# Nanobody substitutions against PurS

The target was phosphoribosylformylglycinamidine synthase subunit PurS, from Enterococcaceae.

Target sequence: MYHVNVYVSYKESILDPQVEVITKAMNRLGFGQIEKLKLGKQFDFELAGTSIEEVEIAANQLCDQLLANINMESYRIHITEVN

Starting nanobody, numbered sequentially along the chain: QVQLVESGGGLVQTGGSLRLSCAASGRTFRSGQMGWFRQAPGKEREFVSSIEIPDDETFYANSVKGRFTISRDNAKNTVYLQMNSLKAEDTAVYYCAASFAFYSGRFSEETPRYWGQGTQVTVSS

Backbone model:
Amino acid sequence: MYHVNVYVSYKESILDPQVEVITKAMNRLGFGQIEKLKLGKQFDFELAGTSIEEVEIAANQLCDQLLANINMESYRIHITEVN
Amino acid sequence: QVQLVESGGGLVQTGGSLRLSCAASGRTFRSGQMGWFRQAPGKEREFVSSIEIPDDETFYANSVKGRFTISRDNAKNTVYLQMNSLKAEDTAVYYCAASFAFYSGRFSEETPRYWGQGTQVTVSS
């Protein structure tokens, strides 16, 4: 059994429209010195597999096919063995 | 089938430079780590350098800091190791290694899931 954590965010080269809206609100509230705001989503799940390689492949496929828009977003996959 | 193919090894004089390349094929590399290990005859394989994907954070063994530079070309799934100011002690087989996820500990503490066949680097005086 493996725990899989996936963090998904916009690619650095692409402007995240939600970050732009939040940044403007931060400025209006007096937090105008904040820079490089990043917004992401995180998925946490457990996945059974006979090998860690099998789990790594499945996690990558899931990100490519569903969890991330690979044209606009990047992802990081962390895998931990659950004893 | 994931394959790692190294190139760029060879014979060079002390103080010289070499650039190693490692091309990954079989799967697009969007998350994880690539790097280099080396093994001299009669010694254990040791960590040299790694780069995290997609963030491009880099790491180096103390013995190569300031002399070696790791970089990558994301469009080609290729990692490079620029080796400058080469010394006799840099003589080894250099292996490209990769994992398509992050695991506990540093890349030097983890067993990478994929390994290349190795390329010989020989530094002569």

All structures and effects described here came from computational predictions of the interface and were not measured.

## 1. R30F

Introduced into the starting nanobody, R30F was a large setback for predicted binding. R30, in CDR1, had formed a salt bridge with target D64 and rested against target I70 and Y75. With phenylalanine there, the complex could not be modelled reliably. A ring can supply packing but no positive charge, so the missing salt bridge was a plausible cause. The starting design remained the current lead.

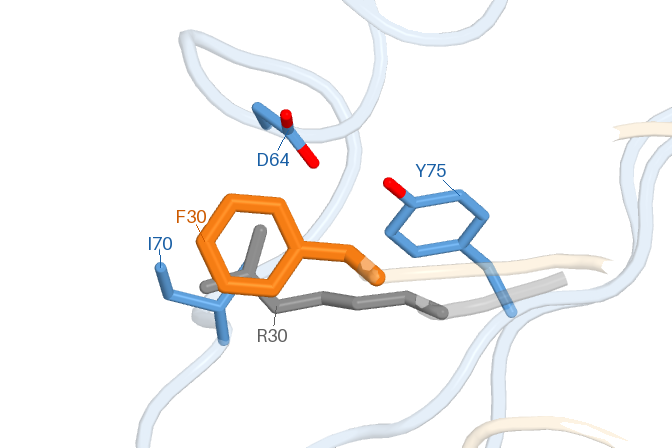
R30F beside target D64, I70 and Y75, with the old side chain in gray, the new one in orange and target residues in blue. The close-ups each come from a single predicted structure, whose polar contacts are dashed; a bond that most other predictions lack is treated as absent in the text.

## 2. S31Y, F100Y, A101Y

For S31Y, F100Y and A101Y together, the predicted call was far worse than the current lead. In CDR1, S31 had hydrogen-bonded to the backbone of target I77. In CDR3, F100 had lain against target E56, and A101 against target E56, I77 and I79. No dependable pose emerged. Tyrosine may have been too bulky to replace serine or alanine, although no substitution was isolated.

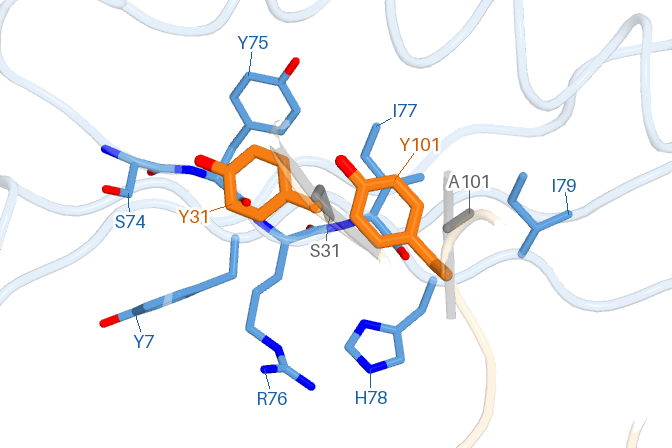
A101Y and S31Y, laid onto the earlier design's pose, near target Y75, I77 and I79.

## 3. R30K, S99K, F100N

Compared with the current lead, R30K with S99K and F100N was predicted to be far worse, and its placement was uncertain. Lysine kept the charge that R30 had offered target D64, but lacks arginine's broad guanidinium group. In CDR3, S99 had only grazed target E56, while F100 had packed against it. Any of these changes could have been responsible.

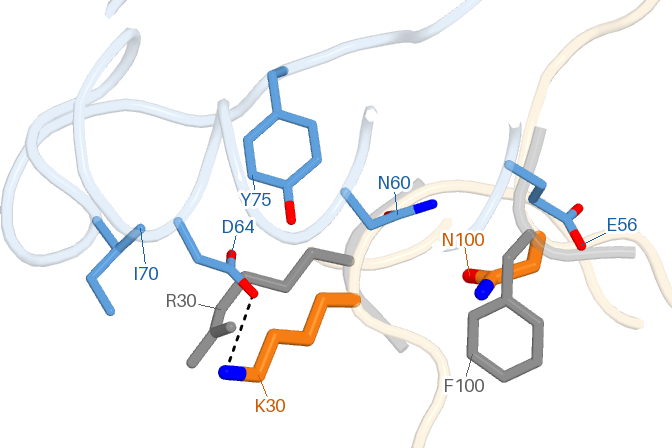
R30K and F100N with target E56, N60, D64, I70 and Y75.

## 4. Y103S

Against the target, the Y103S variant was predicted to perform worse than the current lead. This CDR3 tyrosine had covered target I52 and I79 and hydrogen-bonded to target E56, whereas serine merely brushed target H78 and I79. Binder S31 gained packing with target I77, and binder A101 a backbone hydrogen bond to E56. These gains apparently could not replace a side chain offering both a hydrophobic ring and a far-reaching hydroxyl.

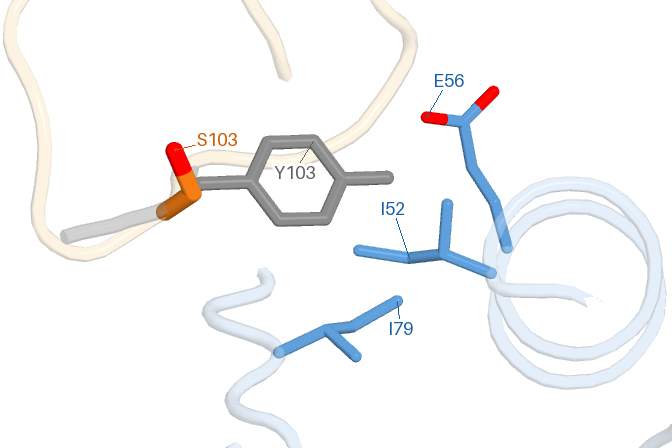
Y103S with target I52, E56 and I79.

## 5. F29L

In this binder, F29L was an improvement for predicted binding, and the variant became the current lead. Neither side chain at this CDR1 position made lasting contact with the target, but nearby binder S31 gained packing against target I77. The smaller hydrophobic residue may have let the loop settle differently, which would make the benefit indirect.

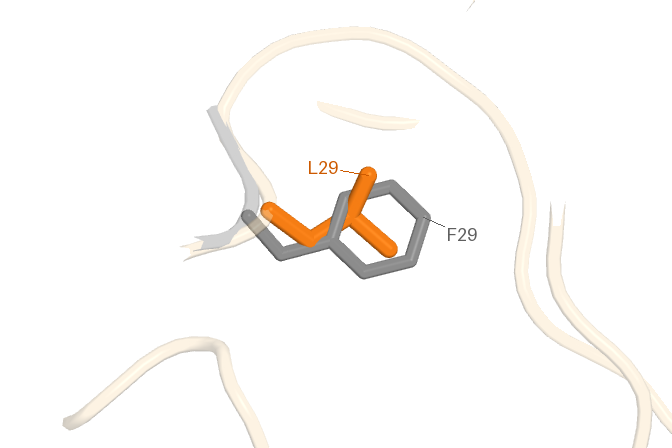
F29L, with no target residue close enough to be drawn.

## 6. F100L

The computed call on F100L was worse than the current lead, so it was not kept. Leucine preserved the packing against target E56 and the backbone hydrogen bonds to target E56 and N60. Elsewhere, binder R27 moved its salt bridge from E56 to target D64, binder Y114 lost its hydrogen bond to target E53, and binder Q1 met target I57. The contacts at position 100 itself did not explain the decline.

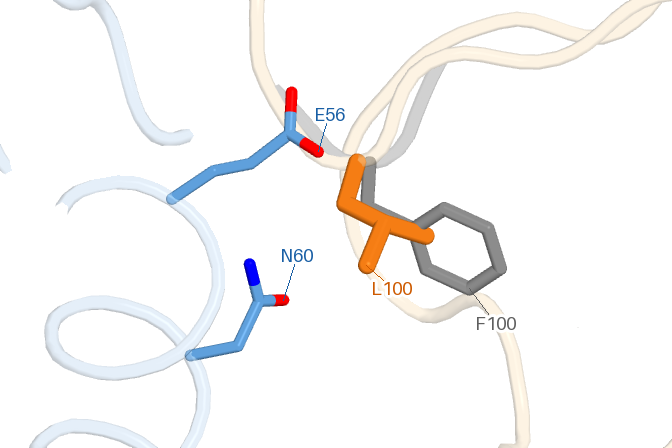
F100L with target E56 and N60.

## 7. R30Y, F100L, S104E

Relative to the current lead, R30Y with F100L and S104E came out far worse in the prediction. Y30 lay against target D64, I70 and Y75 without the salt bridge, while L100 kept its position's contacts. In CDR3, S104 had shared a backbone hydrogen bond with target I79, but E104 only skimmed target T80.

Binder R27 shifted from target E56 to N60 and D64, and binder S31 lost its packing with target R76 and I77. The lost charge at position 30 and looser contact along the target strand may both have contributed.

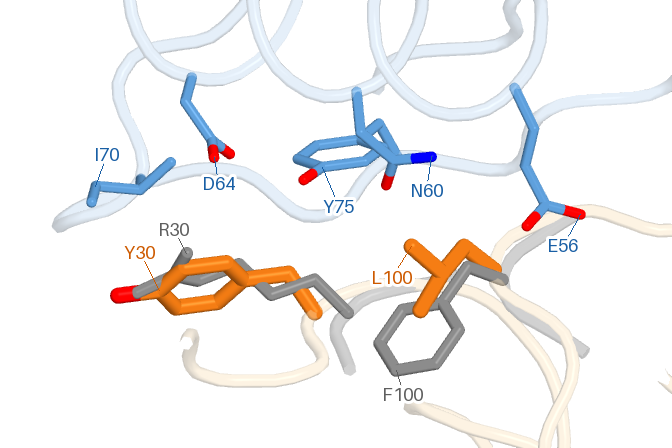
F100L and R30Y with target E56, N60, D64, I70 and Y75.

## 8. R30K, S31T, A101I

The variant carrying R30K, S31T and A101I was expected to perform far worse than the current lead, and gave no trustworthy pose. A101 had fitted against target I77 and I79, where a branched isoleucine might not have had room. The contacts of R30 with target D64, and of S31 with target Y75 through I77, could also have been disturbed.

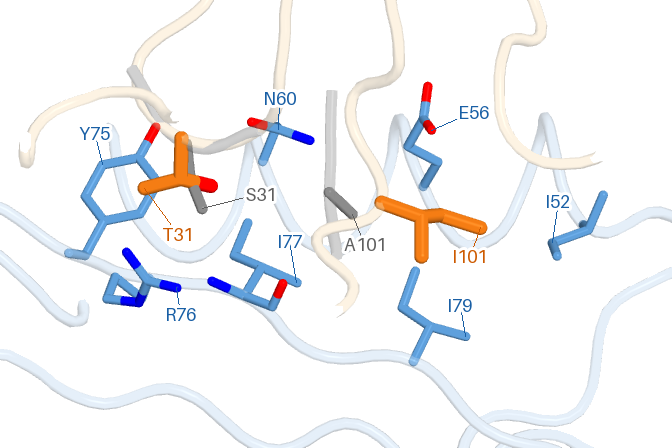
S31T and A101I, laid onto the earlier design's pose, near target E56, Y75, I77 and I79.

## 9. P54R, F102Y, F107N

Introduced together, P54R, F102Y and F107N were a large setback for modelled binding, leaving the binder's position unresolved. P54, in CDR2, had touched target S74. In CDR3, F102 had lain against target R76 and H78, while F107 had no persistent target contact. Placing an arginine near target R76 may have caused repulsion, but that change was not tested alone.

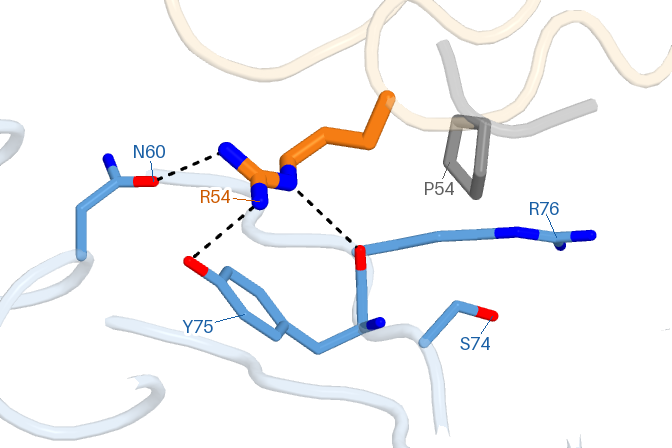
P54R with target N60, S74, Y75 and R76.

## 10. F102Y, F107I, Y114H

For F102Y, F107I and Y114H, the predicted verdict was far worse than the current lead, with no reliable complex. F102 had paired its backbone with target I77 and I79, and Y114 in CDR3 had hydrogen-bonded to target E53. Like variant 9, this one replaced both F102 and F107. F107 may have supported the loop's shape from within, though neither variant separated its effect.

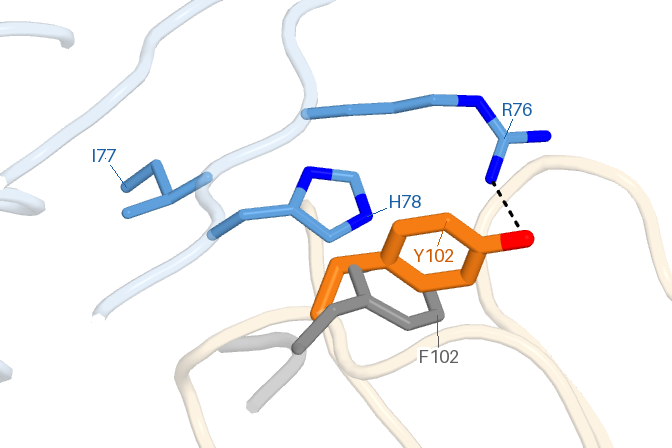
F102Y with target R76, I77 and H78.

## 11. R30E

Set against the current lead, R30E was computed to be far worse, and the binder could not be placed with confidence. Glutamate put a negative charge where arginine had paired with target D64, probably turning attraction into repulsion. Together with R30F, this suggested that the positive side chain mattered here.

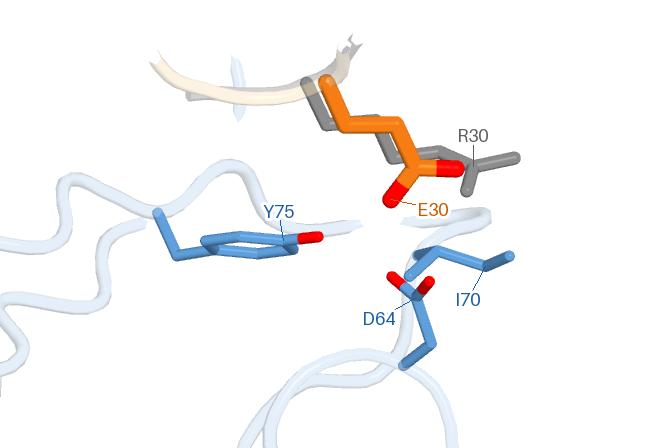
R30E, laid onto the earlier design's pose, with target D64, I70 and Y75.

## 12. F100L, S104D, S108N

Against the target, the variant with F100L, S104D and S108N was predicted to outperform the current lead, and all three substitutions were carried forward. L100 retained the contacts with target E56 and N60. Position 104 exchanged its backbone hydrogen bond with target I79 for a hydrogen bond to target H78, a suitable partner for aspartate. Position 108, also in CDR3, had no stable target contact before or after.

Binder R27 moved from target E56 to D64 and leaned on target N60, while binder Y114 lost its bond to target E53. Much of this had also occurred in variant 6. Since F100L alone had been unfavorable, S104D, S108N or their combination with it probably supplied the gain.

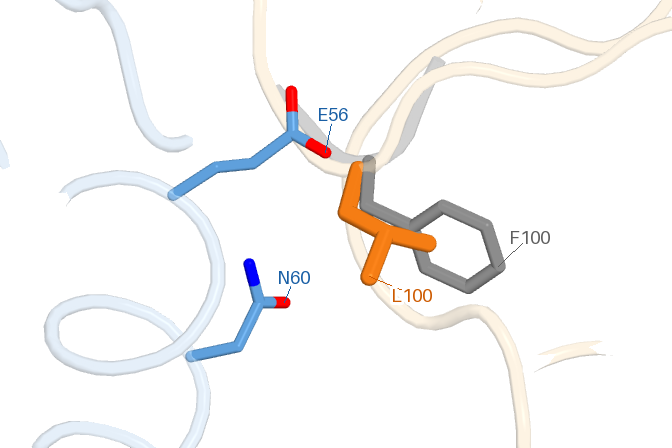
F100L beside target E56 and N60.

## 13. D55V, A101S, F102D

Added to the current lead, D55V, A101S and F102D were a major setback for predicted binding, and no convincing pose was found. Valine could not maintain the salt bridge from D55, in CDR2, to target R76. Serine added polarity beside target I77 and I79, and aspartate removed the ring that had covered target R76, I77 and H78. Each was a plausible cost.

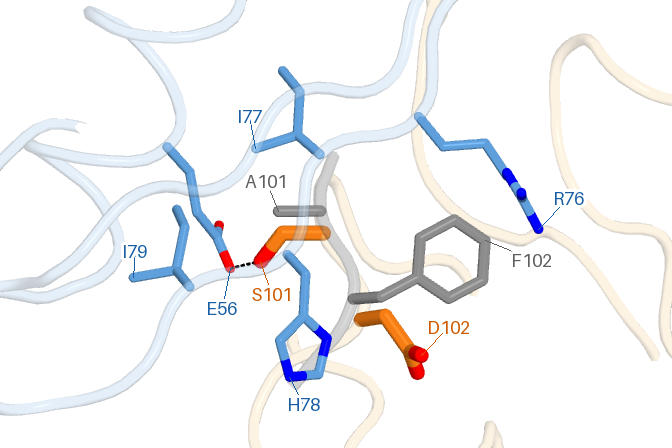
F102D and A101S with target E56, R76, I77, H78 and I79.

## 14. R30Y, F102M, D104N

The modelled call on R30Y, F102M and D104N was far worse than the current lead, with the arrangement of the complex in doubt. The variant removed the positive charge facing target D64, swapped the ring over target R76, I77 and H78 for a flexible chain, and neutralized the aspartate bonded to H78. Their individual effects could not be separated.

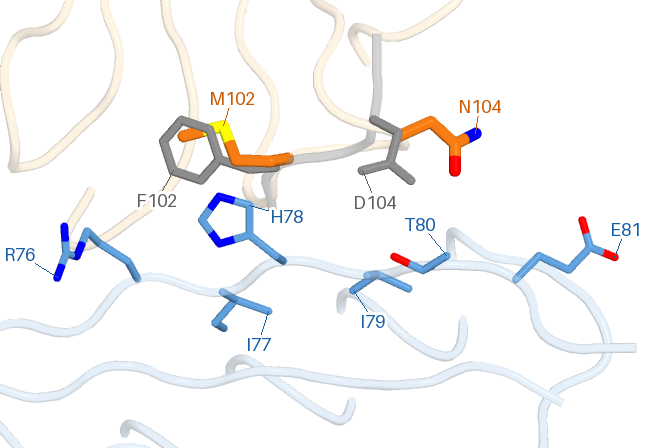
F102M and D104N along target R76 through E81.

## 15. S99V

Compared with the current lead, S99V was predicted to be better, and it was carried forward. Valine, like serine, made only glancing contact with target E56. However, binder R113 in CDR3 gained a salt bridge to E56, while binder R27 lost its packing against target N60. The branched, hydrophobic side chain may have steadied CDR3 in a shape that favored the new charge pair.

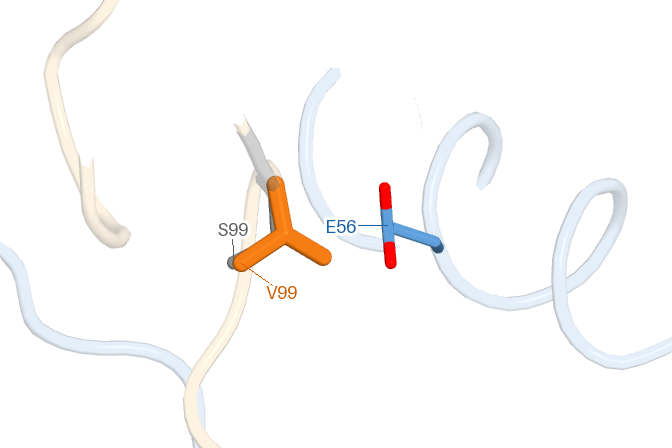
S99V with target E56.

## 16. F102Y

Against the target, the F102Y variant was expected to perform worse than the current lead. Tyrosine kept the backbone pairing with target I77 and I79 and still lay against target R76 and H78, but its packing with I77 disappeared. Binder P54 gained contact with R76. The added hydroxyl may have nudged the ring out of its closest fit.

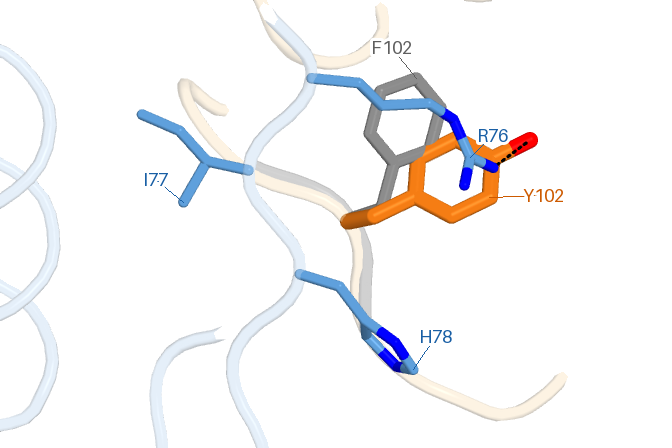
F102Y beside target R76, I77 and H78.

## 17. S31T

Introduced into this binder, S31T was a neutral change for predicted binding, and the current lead kept serine. Threonine preserved the packing with target Y75 and I77 and the hydrogen bond to the I77 backbone, and added another to the Y75 backbone. The site appeared to accept either small hydroxyl residue, with no clear benefit from the extra bond.

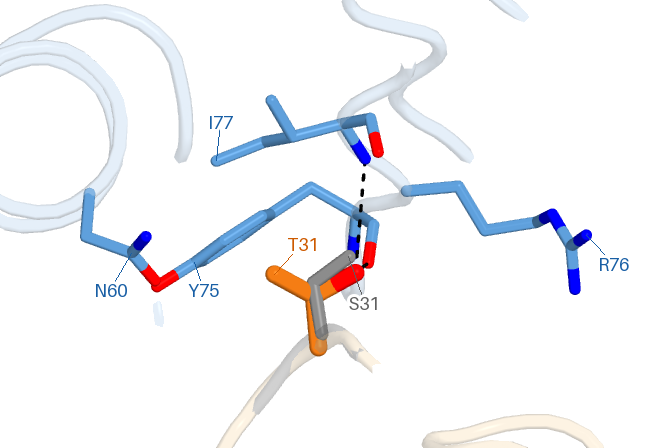
S31T with target N60, Y75, R76 and I77.

## 18. L100K

For L100K, the predicted call was far worse than the current lead. Lysine lay against target E56 and N60 and kept the backbone hydrogen bond to N60, but lost the one to E56. Despite its charge, it formed no salt bridge with that glutamate. Partly burying an unpaired charge may have added to the cost.

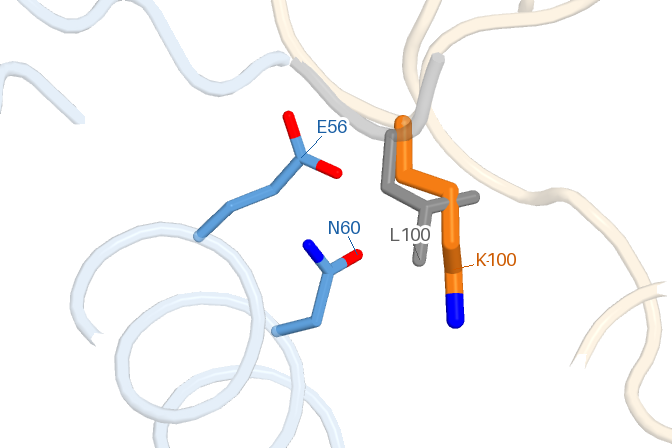
L100K with target E56 and N60.

## The best design and what the predictions favored

The best design was variant 15, which carried F29L, S99V, F100L, S104D and S108N. It was predicted to bind far better than the starting nanobody, and its interface was modelled with confidence.

Final sequence: QVQLVESGGGLVQTGGSLRLSCAASGRTLRSGQMGWFRQAPGKEREFVSSIEIPDDETFYANSVKGRFTISRDNAKNTVYLQMNSLKAEDTAVYYCAAVLAFYDGRFNEETPRYWGQGTQVTVSS

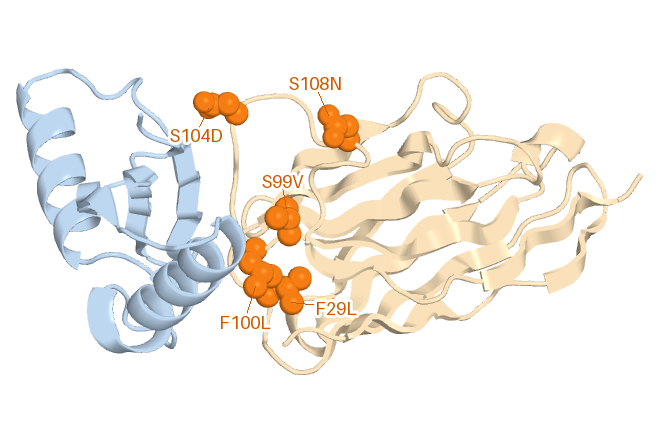
The whole final complex, with the target in pale blue, the binder in pale orange and side chains that differ from the start as orange spheres.

Along the target strand from S74 to I79, the predictions favored a binder with F102 for packing and backbone pairing, serine or threonine at 31, and probably a small residue at 101. Binder Y103 linked this strand to target I52 and E56 on the helix.

Complementary charges surrounded this core. Binder R27 and R30 paired with target D64, binder E52 and D55 with target R76, and binder R113 with target E56. Leucine at 29 and valine at 99 seemed to help indirectly. Position 100 appeared to suit a hydrophobic side chain, though leucine was favored only alongside D104, which bonded to target H78, and N108.

The predictions argued against phenylalanine or glutamate at binder position 30, lysine at 100, tyrosine at 102 and serine at 103. Bulky residues at 101 and replacements of F107 also looked risky, but that evidence came only from combined substitutions.